# Mutational analysis of a minibinder against a streptococcal DUF1033 family protein

The target was a DUF1033 family protein from Streptococcus.

Target sequence: MYQVINLCGDFEPWWFLDDWKEDITELQEFSTFEEAEQHFLKQWQDLQKGFPYFESRSDYLAAFWDNKELRWCEECTEDLQQYHSILLLKDYQLISEDRYNDKLSISNAEPRQPSSCRLSL

Starting binder sequence: NKKNRILAKRVILNIKKMERVEYELEKLGRVDEELVDEFIEYKEKAMENIEKFDPEDRKFFGPYMKENLEYLLEELKAILSQ

Predicted starting complex, target first:
Amino acid sequence: MYQVINLCGDFEPWWFLDDWKEDITELQEFSTFEEAEQHFLKQWQDLQKGFPYFESRSDYLAAFWDNKELRWCEECTEDLQQYHSILLLKDYQLISEDRYNDKLSISNAEPRQPSSCRLSL
Amino acid sequence: NKKNRILAKRVILNIKKMERVEYELEKLGRVDEELVDEFIEYKEKAMENIEKFDPEDRKFFGPYMKENLEYLLEELKAILSQ
């Protein structure tokens, strides 16, 4: 079975934290890769229209965000960027490398945001 | 489990701070000792939290997270050799 999964959480989907399934907002299953891929690509395009920033990988993992969507993390003592992510998995595992799609490997985001506090020195 | 979630959050946040410092060093185009010291501090904090994972959980997250740290160290070395 192939899973197309939407997440909303504190980190991009590729970290696969132990509790990552708690962030699932939508899940659909498909018997074929082609059906799952069609659904994934539609969701990917909708997310790209809904968020100004994204990072997408050839392994069918992508994260979308707005810099203004933050959540206070008490244990971290800082605001955490919120990520809306889309995943295509096979039996809840990364898909096989022979299915990777390099056309999905694109990003419009810089790795980090510059700190304005440092510029004041 | 909540312990592992807290530890993982701290590791990832320090890795992202290392990425931020690496970006600033690349943009600056020269070695800045304070930025290098910050990078090393974030690396040490990330390693501290990785070592606090229960042994069973470390095999899933420790090597994976350590590979990201090693990558960032190699990127820093490349920047410093410019």

All structures and binding outcomes described here were computed by a predictive model rather than measured.

## L13G + I15E + E24D

The variant L13G + I15E + E24D ranked far lower than the starting design, which remained the current lead. Binder L13 had rested against target F11, C76, E78 and L80, and binder I15 against target W15, while binder E24 had no stable partner. The variant could not be placed reliably. Removing nonpolar side chains from a largely hydrophobic patch was a likely cause, although no mutation was isolated.

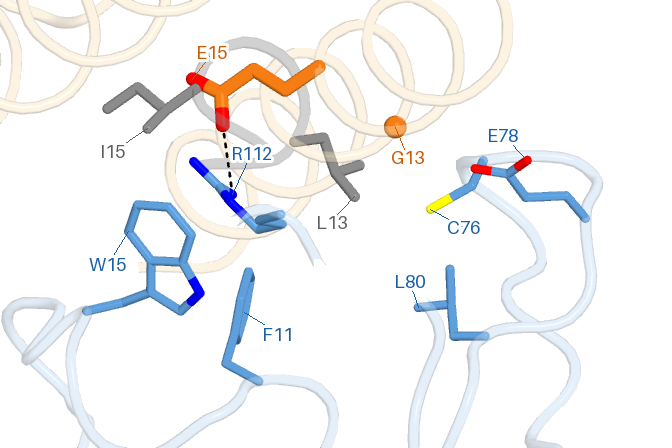
L13G and I15E near target F11, W15, C76 and L80, with old side chains in gray, new ones in orange and target residues in blue. These views use one predicted model apiece and draw its polar contacts as dashes; the text follows the consensus of the predictions, so the two can differ.

## M18Y + E22Y + M65E

M18Y + E22Y + M65E was predicted to impair binding and was dropped. Binder M18 and E22 had made no persistent contact, and binder M65 had only grazed target L17. With no dependable model of the new complex, the contacts did not explain the decline.

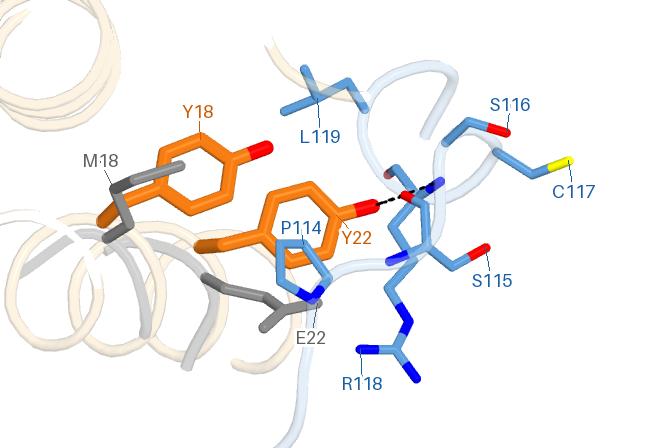
E22Y and M18Y beside target P114 to L119, with the old binder superposed on the new pose.

## N4R + K17Y + E19Q

With N4R + K17Y + E19Q, predicted binding was essentially unchanged, and the starting design was kept. In a shifted pose, binder R4 formed a salt bridge with target D18. Binder Y17 replaced the lysine's salt bridge to target E78 with a hydrogen bond and also reached target P114, while binder Q19 lost the glutamate's faint contact with target P111. Gains and losses may have cancelled.

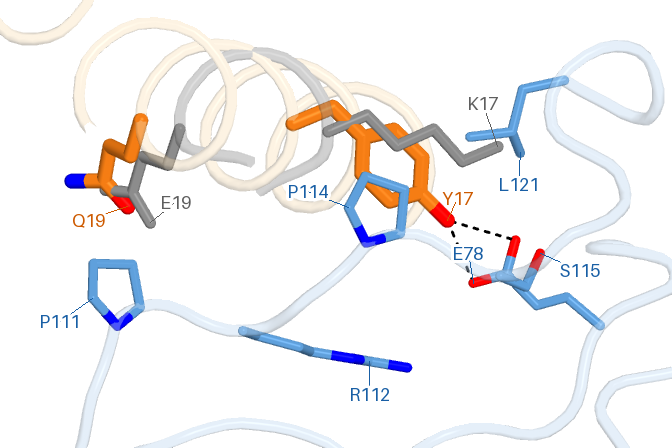
K17Y and E19Q with target E78, P111, R112 and P114.

## E19I

The single mutation E19I was predicted to improve binding greatly, and this variant became the current lead. Where the glutamate on the binder's first helix had only brushed target P111, isoleucine packed against both P111 and P114. Proline rings offer a nonpolar surface, which probably suited a branched hydrocarbon better than a carboxylate that is costly to remove from water. The binder also shifted: its N1 gained backbone hydrogen bonds with target D18 and D19, and its R5 lost a salt bridge to target D19.

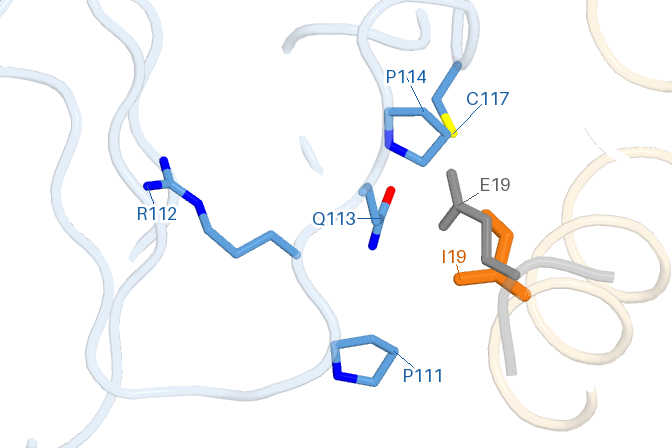
E19I beside target P111 to P114 and C117.

## I19M + Y23F + Y71R

The modelled interaction became much weaker with I19M + Y23F + Y71R, which was not retained. Binder M19 lay along target R112, Q113 and P114 but no longer met P111. Lacking the tyrosine hydroxyl, binder F23 lost the hydrogen bond to target E110 and touched only P111, and binder R71 gave up the tyrosine's packing on target P114. Each mutation disturbed the hold on the same target loop, so any could have contributed.

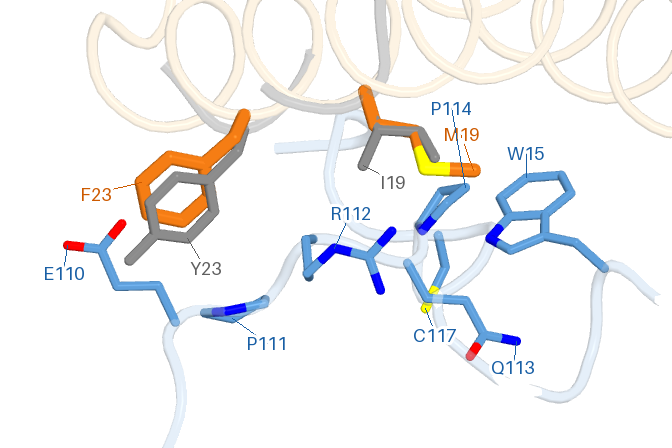
I19M and Y23F with target E110 to P114.

## N1D + R10K + Y64Q

N1D + R10K + Y64Q ranked about level with the current lead and did not replace it. Binder D1 lost the backbone hydrogen bonds with target D18 and D19, whereas binder K10 preserved the arginine's bond to the backbone of target E75. On the third helix, binder Q64 exchanged the tyrosine's packing along target R118 to L121 for hydrogen bonds to the backbone and side chain of target S120.

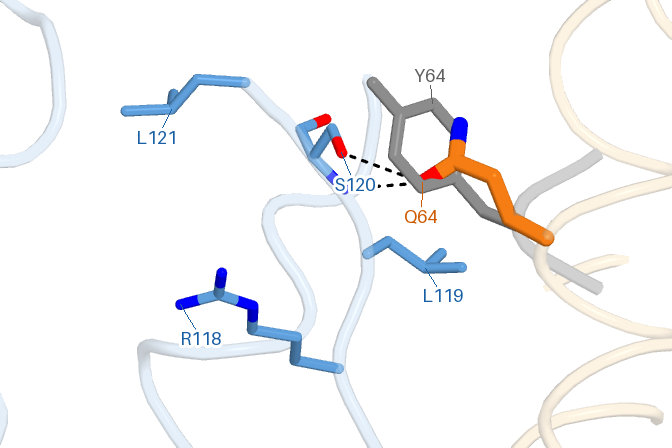
Y64Q alongside target R118, L119, S120 and L121.

## I12V + K16F + N68I

The predicted effect of I12V + K16F + N68I was negative, leaving the current lead in place. Binder I12 had sat against target F11, W15 and L119, but valine scarcely reached target L17. Binder F16 lay on target W15 and L17, without the lysine's bonds to target E12 and Y83. Binder I68 could not reproduce the asparagine's hydrogen bonds to the target backbone at S116 to R118. The binder docked differently, and the individual effects could not be separated.

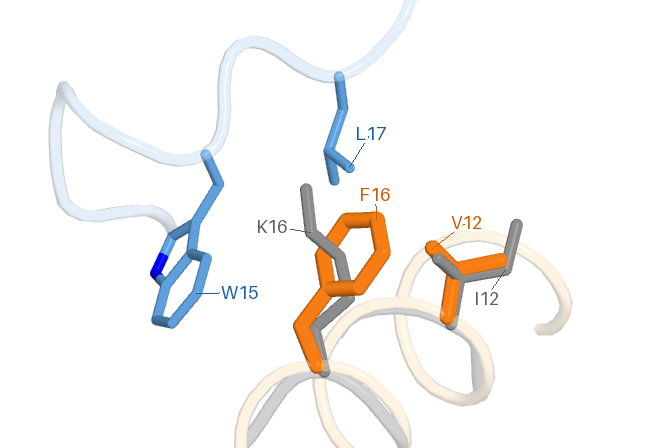
K16F and I12V near target W15 and L17, with the old binder overlaid on the new pose.

## R5L + R10K + Y64Q

R5L + R10K + Y64Q was predicted to bind better, and all three mutations joined I19 in the current lead. Binder L5 packed against target L17 and D19, giving up the arginine's bonds to the target backbone and its salt bridge with target D23. Binder K10 still bonded to the backbone of target E75, and binder Q64 engaged target S120 and L119. R10K and Y64Q had brought no gain alongside N1D, which suggested a contribution from L5, although N1D could have masked a benefit from that pair.

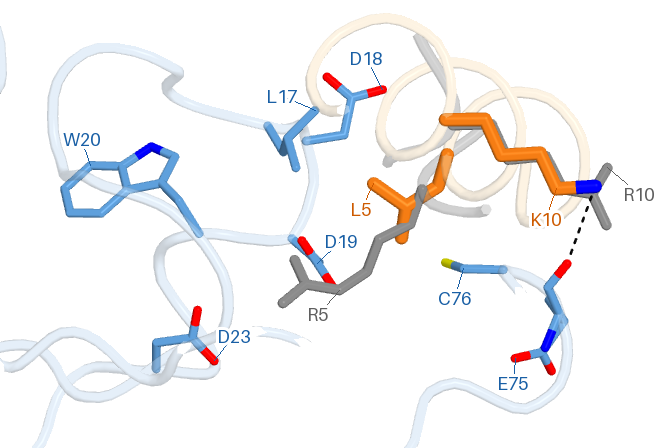
R5L and R10K with target L17, D18, D19, D23 and E75.

## K16Q

K16Q ranked lower, so the lysine was kept. Binder K16 had formed a salt bridge with target E12 and a hydrogen bond with target Y83, whereas glutamine offered only a hydrogen bond to E12. Because this mutation stood alone, it suggested that a neutral polar group could not fully replace the positive charge here.

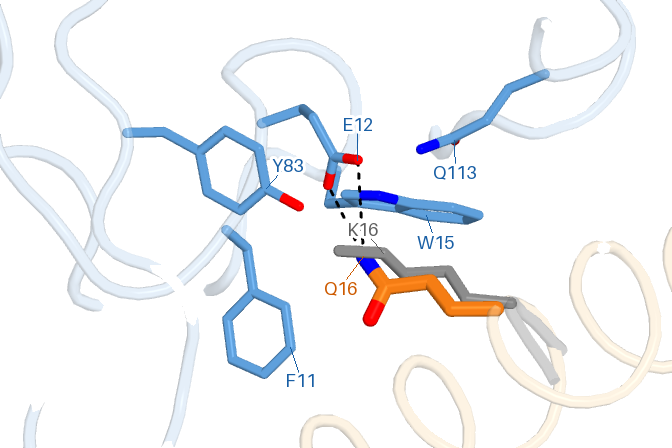
K16Q among target F11, E12, W15 and Y83.

## I12W + I19V + L72Y

I12W + I19V + L72Y was predicted to impair binding severely and was set aside. In the current lead, binder I12 contacted target F11, W15 and L17, binder I19 met target P111, Q113 and P114, and binder L72 covered target C117. No reliable pose emerged for the variant. The larger aromatics may have crowded their sites, or valine may have been too short for its own.

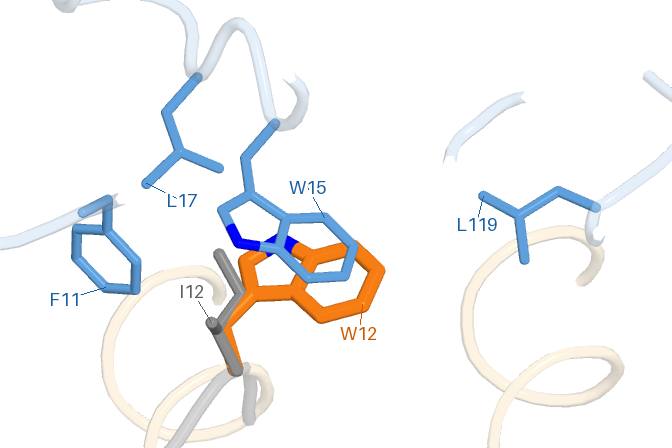
I12W with target F11, W15, L17 and L119.

## K16M + I19Y + Q64Y

The variant K16M + I19Y + Q64Y was predicted to bind far worse and was not carried forward. In a shifted pose, binder M16 lay against target P114 rather than bonding to E12 and Y83. Neither new tyrosine found a stable partner, so the packing of binder I19 and the bonds from binder Q64 to target S120 disappeared. Earlier leads had tolerated Y64, making the other two mutations the likelier causes.

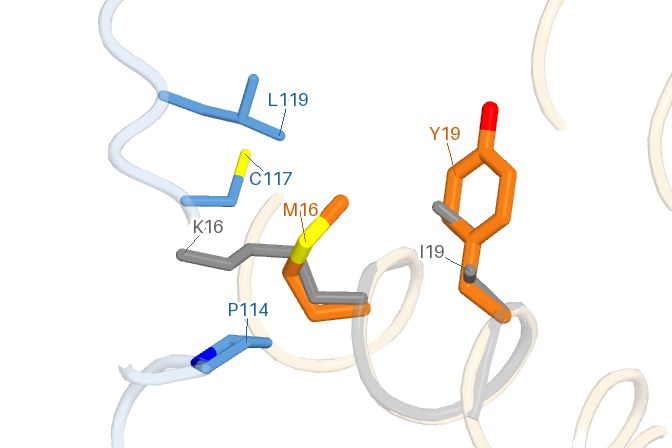
K16M and I19Y near target P114, C117 and L119, with the old binder superposed on the new pose.

## K17R

K17R had no appreciable predicted effect, and the current lead kept its lysine. Binder R17 formed a salt bridge with target E78 just as K17 had, although binder L13 lost contact with target C76. Either positively charged side chain appeared to serve at this position.

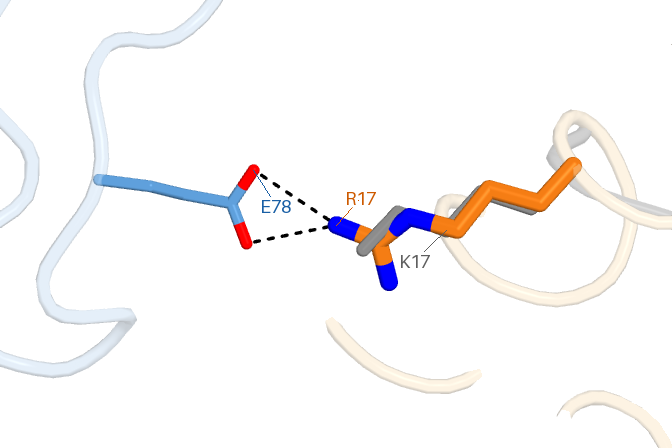
K17R opposite target E78.

## L5Y + Y23I + M65V

L5Y + Y23I + M65V ranked far lower and was discarded. Binder Y5 kept contact with target L17 but not D19. Binder I23 only skimmed target R112, where tyrosine had covered E110 and P111, and binder V65 lacked the methionine's contact with target L119. As the pose shifted, binder I19 also left target P111. Reduced packing at several sites probably underlay the result.

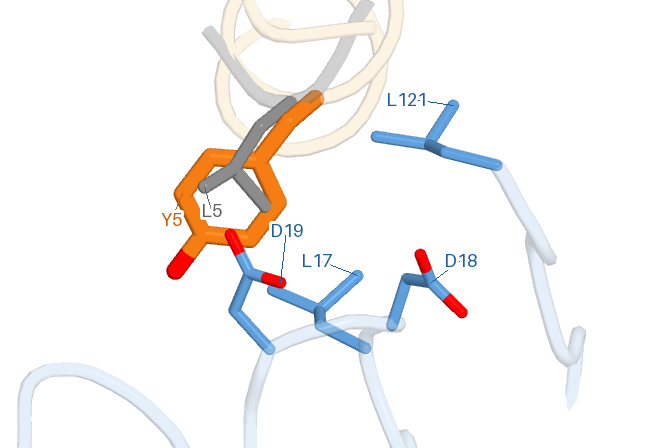
L5Y beside target L17, D18, D19 and L121.

## Y23R

Y23R alone made the modelled interaction much weaker, and the tyrosine was retained. Binder R23 still touched target P111 but lost E110, forming no salt bridge despite their opposite charges. The binder shifted, separating its I19 from target P111 and its F61 from target D18 and L119. The flat, rigid tyrosine ring may have seated this end of the helix in a way that flexible arginine could not.

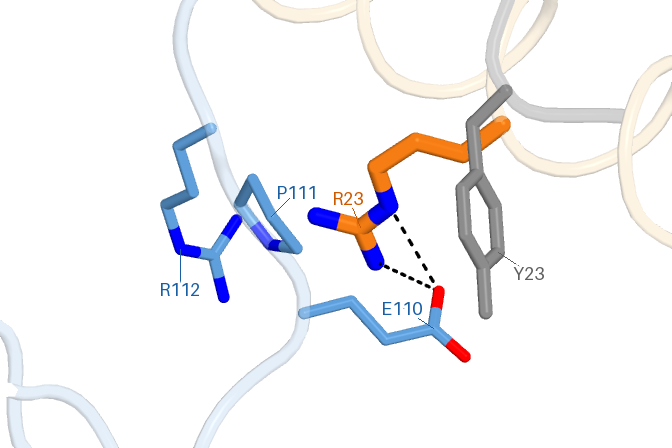
Y23R with target E110, P111 and R112.

## K16L

For K16L, the predicted effect was strongly negative, and the current lead stood. Leucine could make neither the salt bridge to target E12 nor the hydrogen bond to target Y83, and it met target P114 in a different binding arrangement. Together with the milder decline for glutamine, this suggested that the site preferred a positive charge, partly accepted a neutral hydrogen-bonding group and was poorly served by a hydrocarbon.

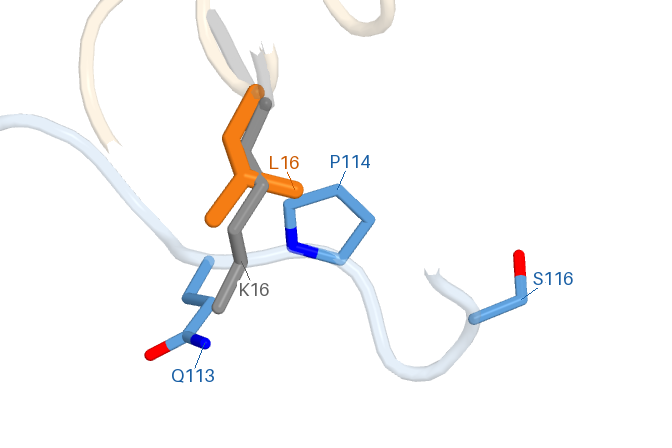
K16L near target Q113, P114 and S116, with the old binder overlaid on the new pose.

## I15E + Y23E + F61S

I15E + Y23E + F61S was predicted to bind much worse and was dropped. Binder E23 placed a negative charge beside target E110, where the tyrosine had packed, and the small binder S61 lost the phenylalanine's contacts with target L17, D18 and L119. Binder position 15 touched target W15 only lightly before and after. Charge repulsion and lost aromatic packing were both plausible causes.

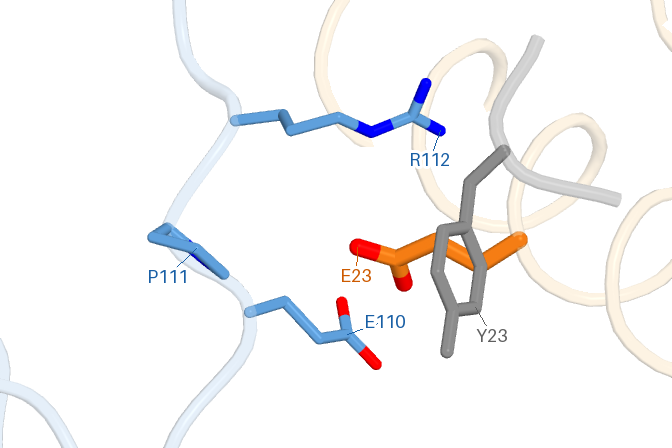
Y23E alongside target E110, P111 and R112.

## I19H + Y23F + L72K

With I19H + Y23F + L72K, the design ranked far lower, and the current lead was unchanged. Binder H19 kept target P114 but lost P111 and Q113, and binder K72 lacked the leucine's contact with target C117. Binder F23 preserved the packing on target E110 and P111. The contacts therefore pointed to the more polar residues at 19 and 72, without excluding a cost from Y23F.

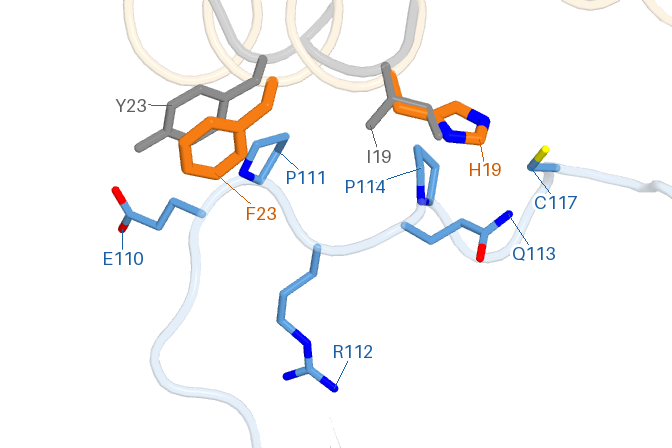
I19H and Y23F beside target E110 to P114 and C117.

## L72G

L72G was predicted to impair binding greatly and was not adopted. Removing the leucine side chain abolished its contact with target C117. In the shifted pose, binder I19 also lost target P111 and Q113, suggesting that L72 supported the neighbouring interface. Glycine may additionally have destabilised the binder's third helix.

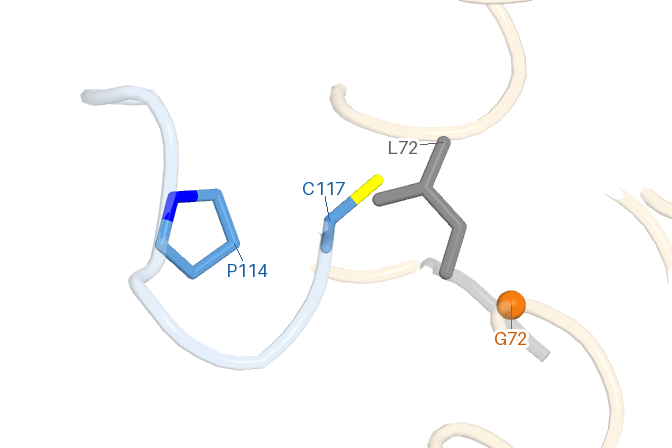
L72G with target P114 and C117.

## L5K + D57Y + F61Y

The modelled interaction grew stronger with L5K + D57Y + F61Y, which became the current lead. Binder K5 kept the leucine's packing on target L17 and D19 and added a salt bridge to D19. D57Y removed a negative charge from beside target D18, although the new ring made only marginal contact. Binder Y61 still lay against target L17 and L119 and now hydrogen-bonded to the backbone of target F16 and D18. All three changes seemed suited to this acidic loop, but none was tested alone.

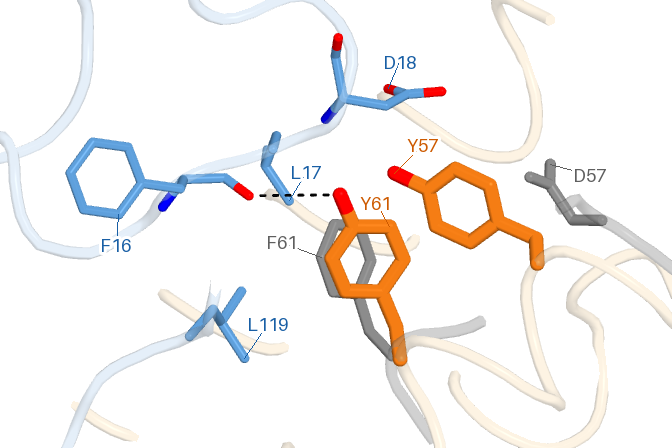
F61Y and D57Y with target F16, L17, D18 and L119.

## The final design: R5K + R10K + E19I + D57Y + F61Y + Y64Q

This last variant was the best overall and ranked far higher than the starting design.

Final binder sequence: NKKNKILAKKVILNIKKMIRVEYELEKLGRVDEELVDEFIEYKEKAMENIEKFDPEYRKFYGPQMKENLEYLLEELKAILSQ

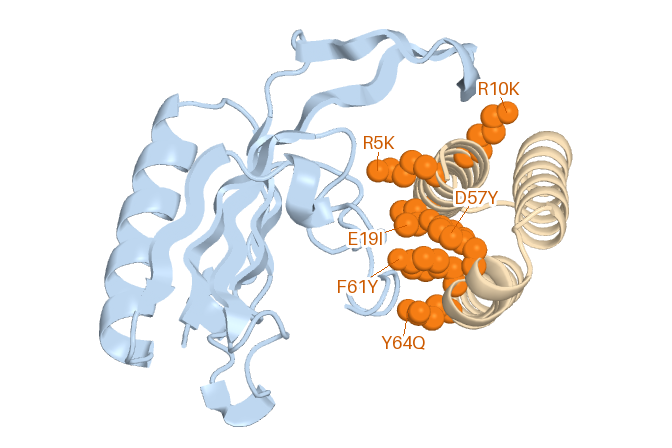
The whole final complex, with the target in pale blue, the binder in pale orange and side chains that differ from the start as orange spheres.

The predictions favored a binder that covered the target loop from E110 to C117 with nonpolar and aromatic side chains. Single mutations gave the clearest support for isoleucine at binder position 19 against target P111 and P114, tyrosine at 23 against target E110 and P111, and leucine at 72 against target C117. They also supported lysine at binder position 16, paired with target E12 and Y83.

Evidence elsewhere came mostly from combined mutations. It favored aliphatic residues at binder positions 12, 13 and 15, over the patch around target F11 and W15. Near target D18 and D19, the preferred combination was binder K5 and Y61, which joined packing to polar bonding, with no acid at 57. Binder positions 10 and 17 accepted lysine or arginine, and 64 accepted glutamine or tyrosine.

The predictions argued against uncharged residues at binder position 16, charged residues at 23, glutamate at 19 and loss of the side chain at 72. More tentatively, they disfavored changing the size of binder I12 or I19, stripping the side chains at 13 or 61, and placing acidic groups beside target D18 or E110.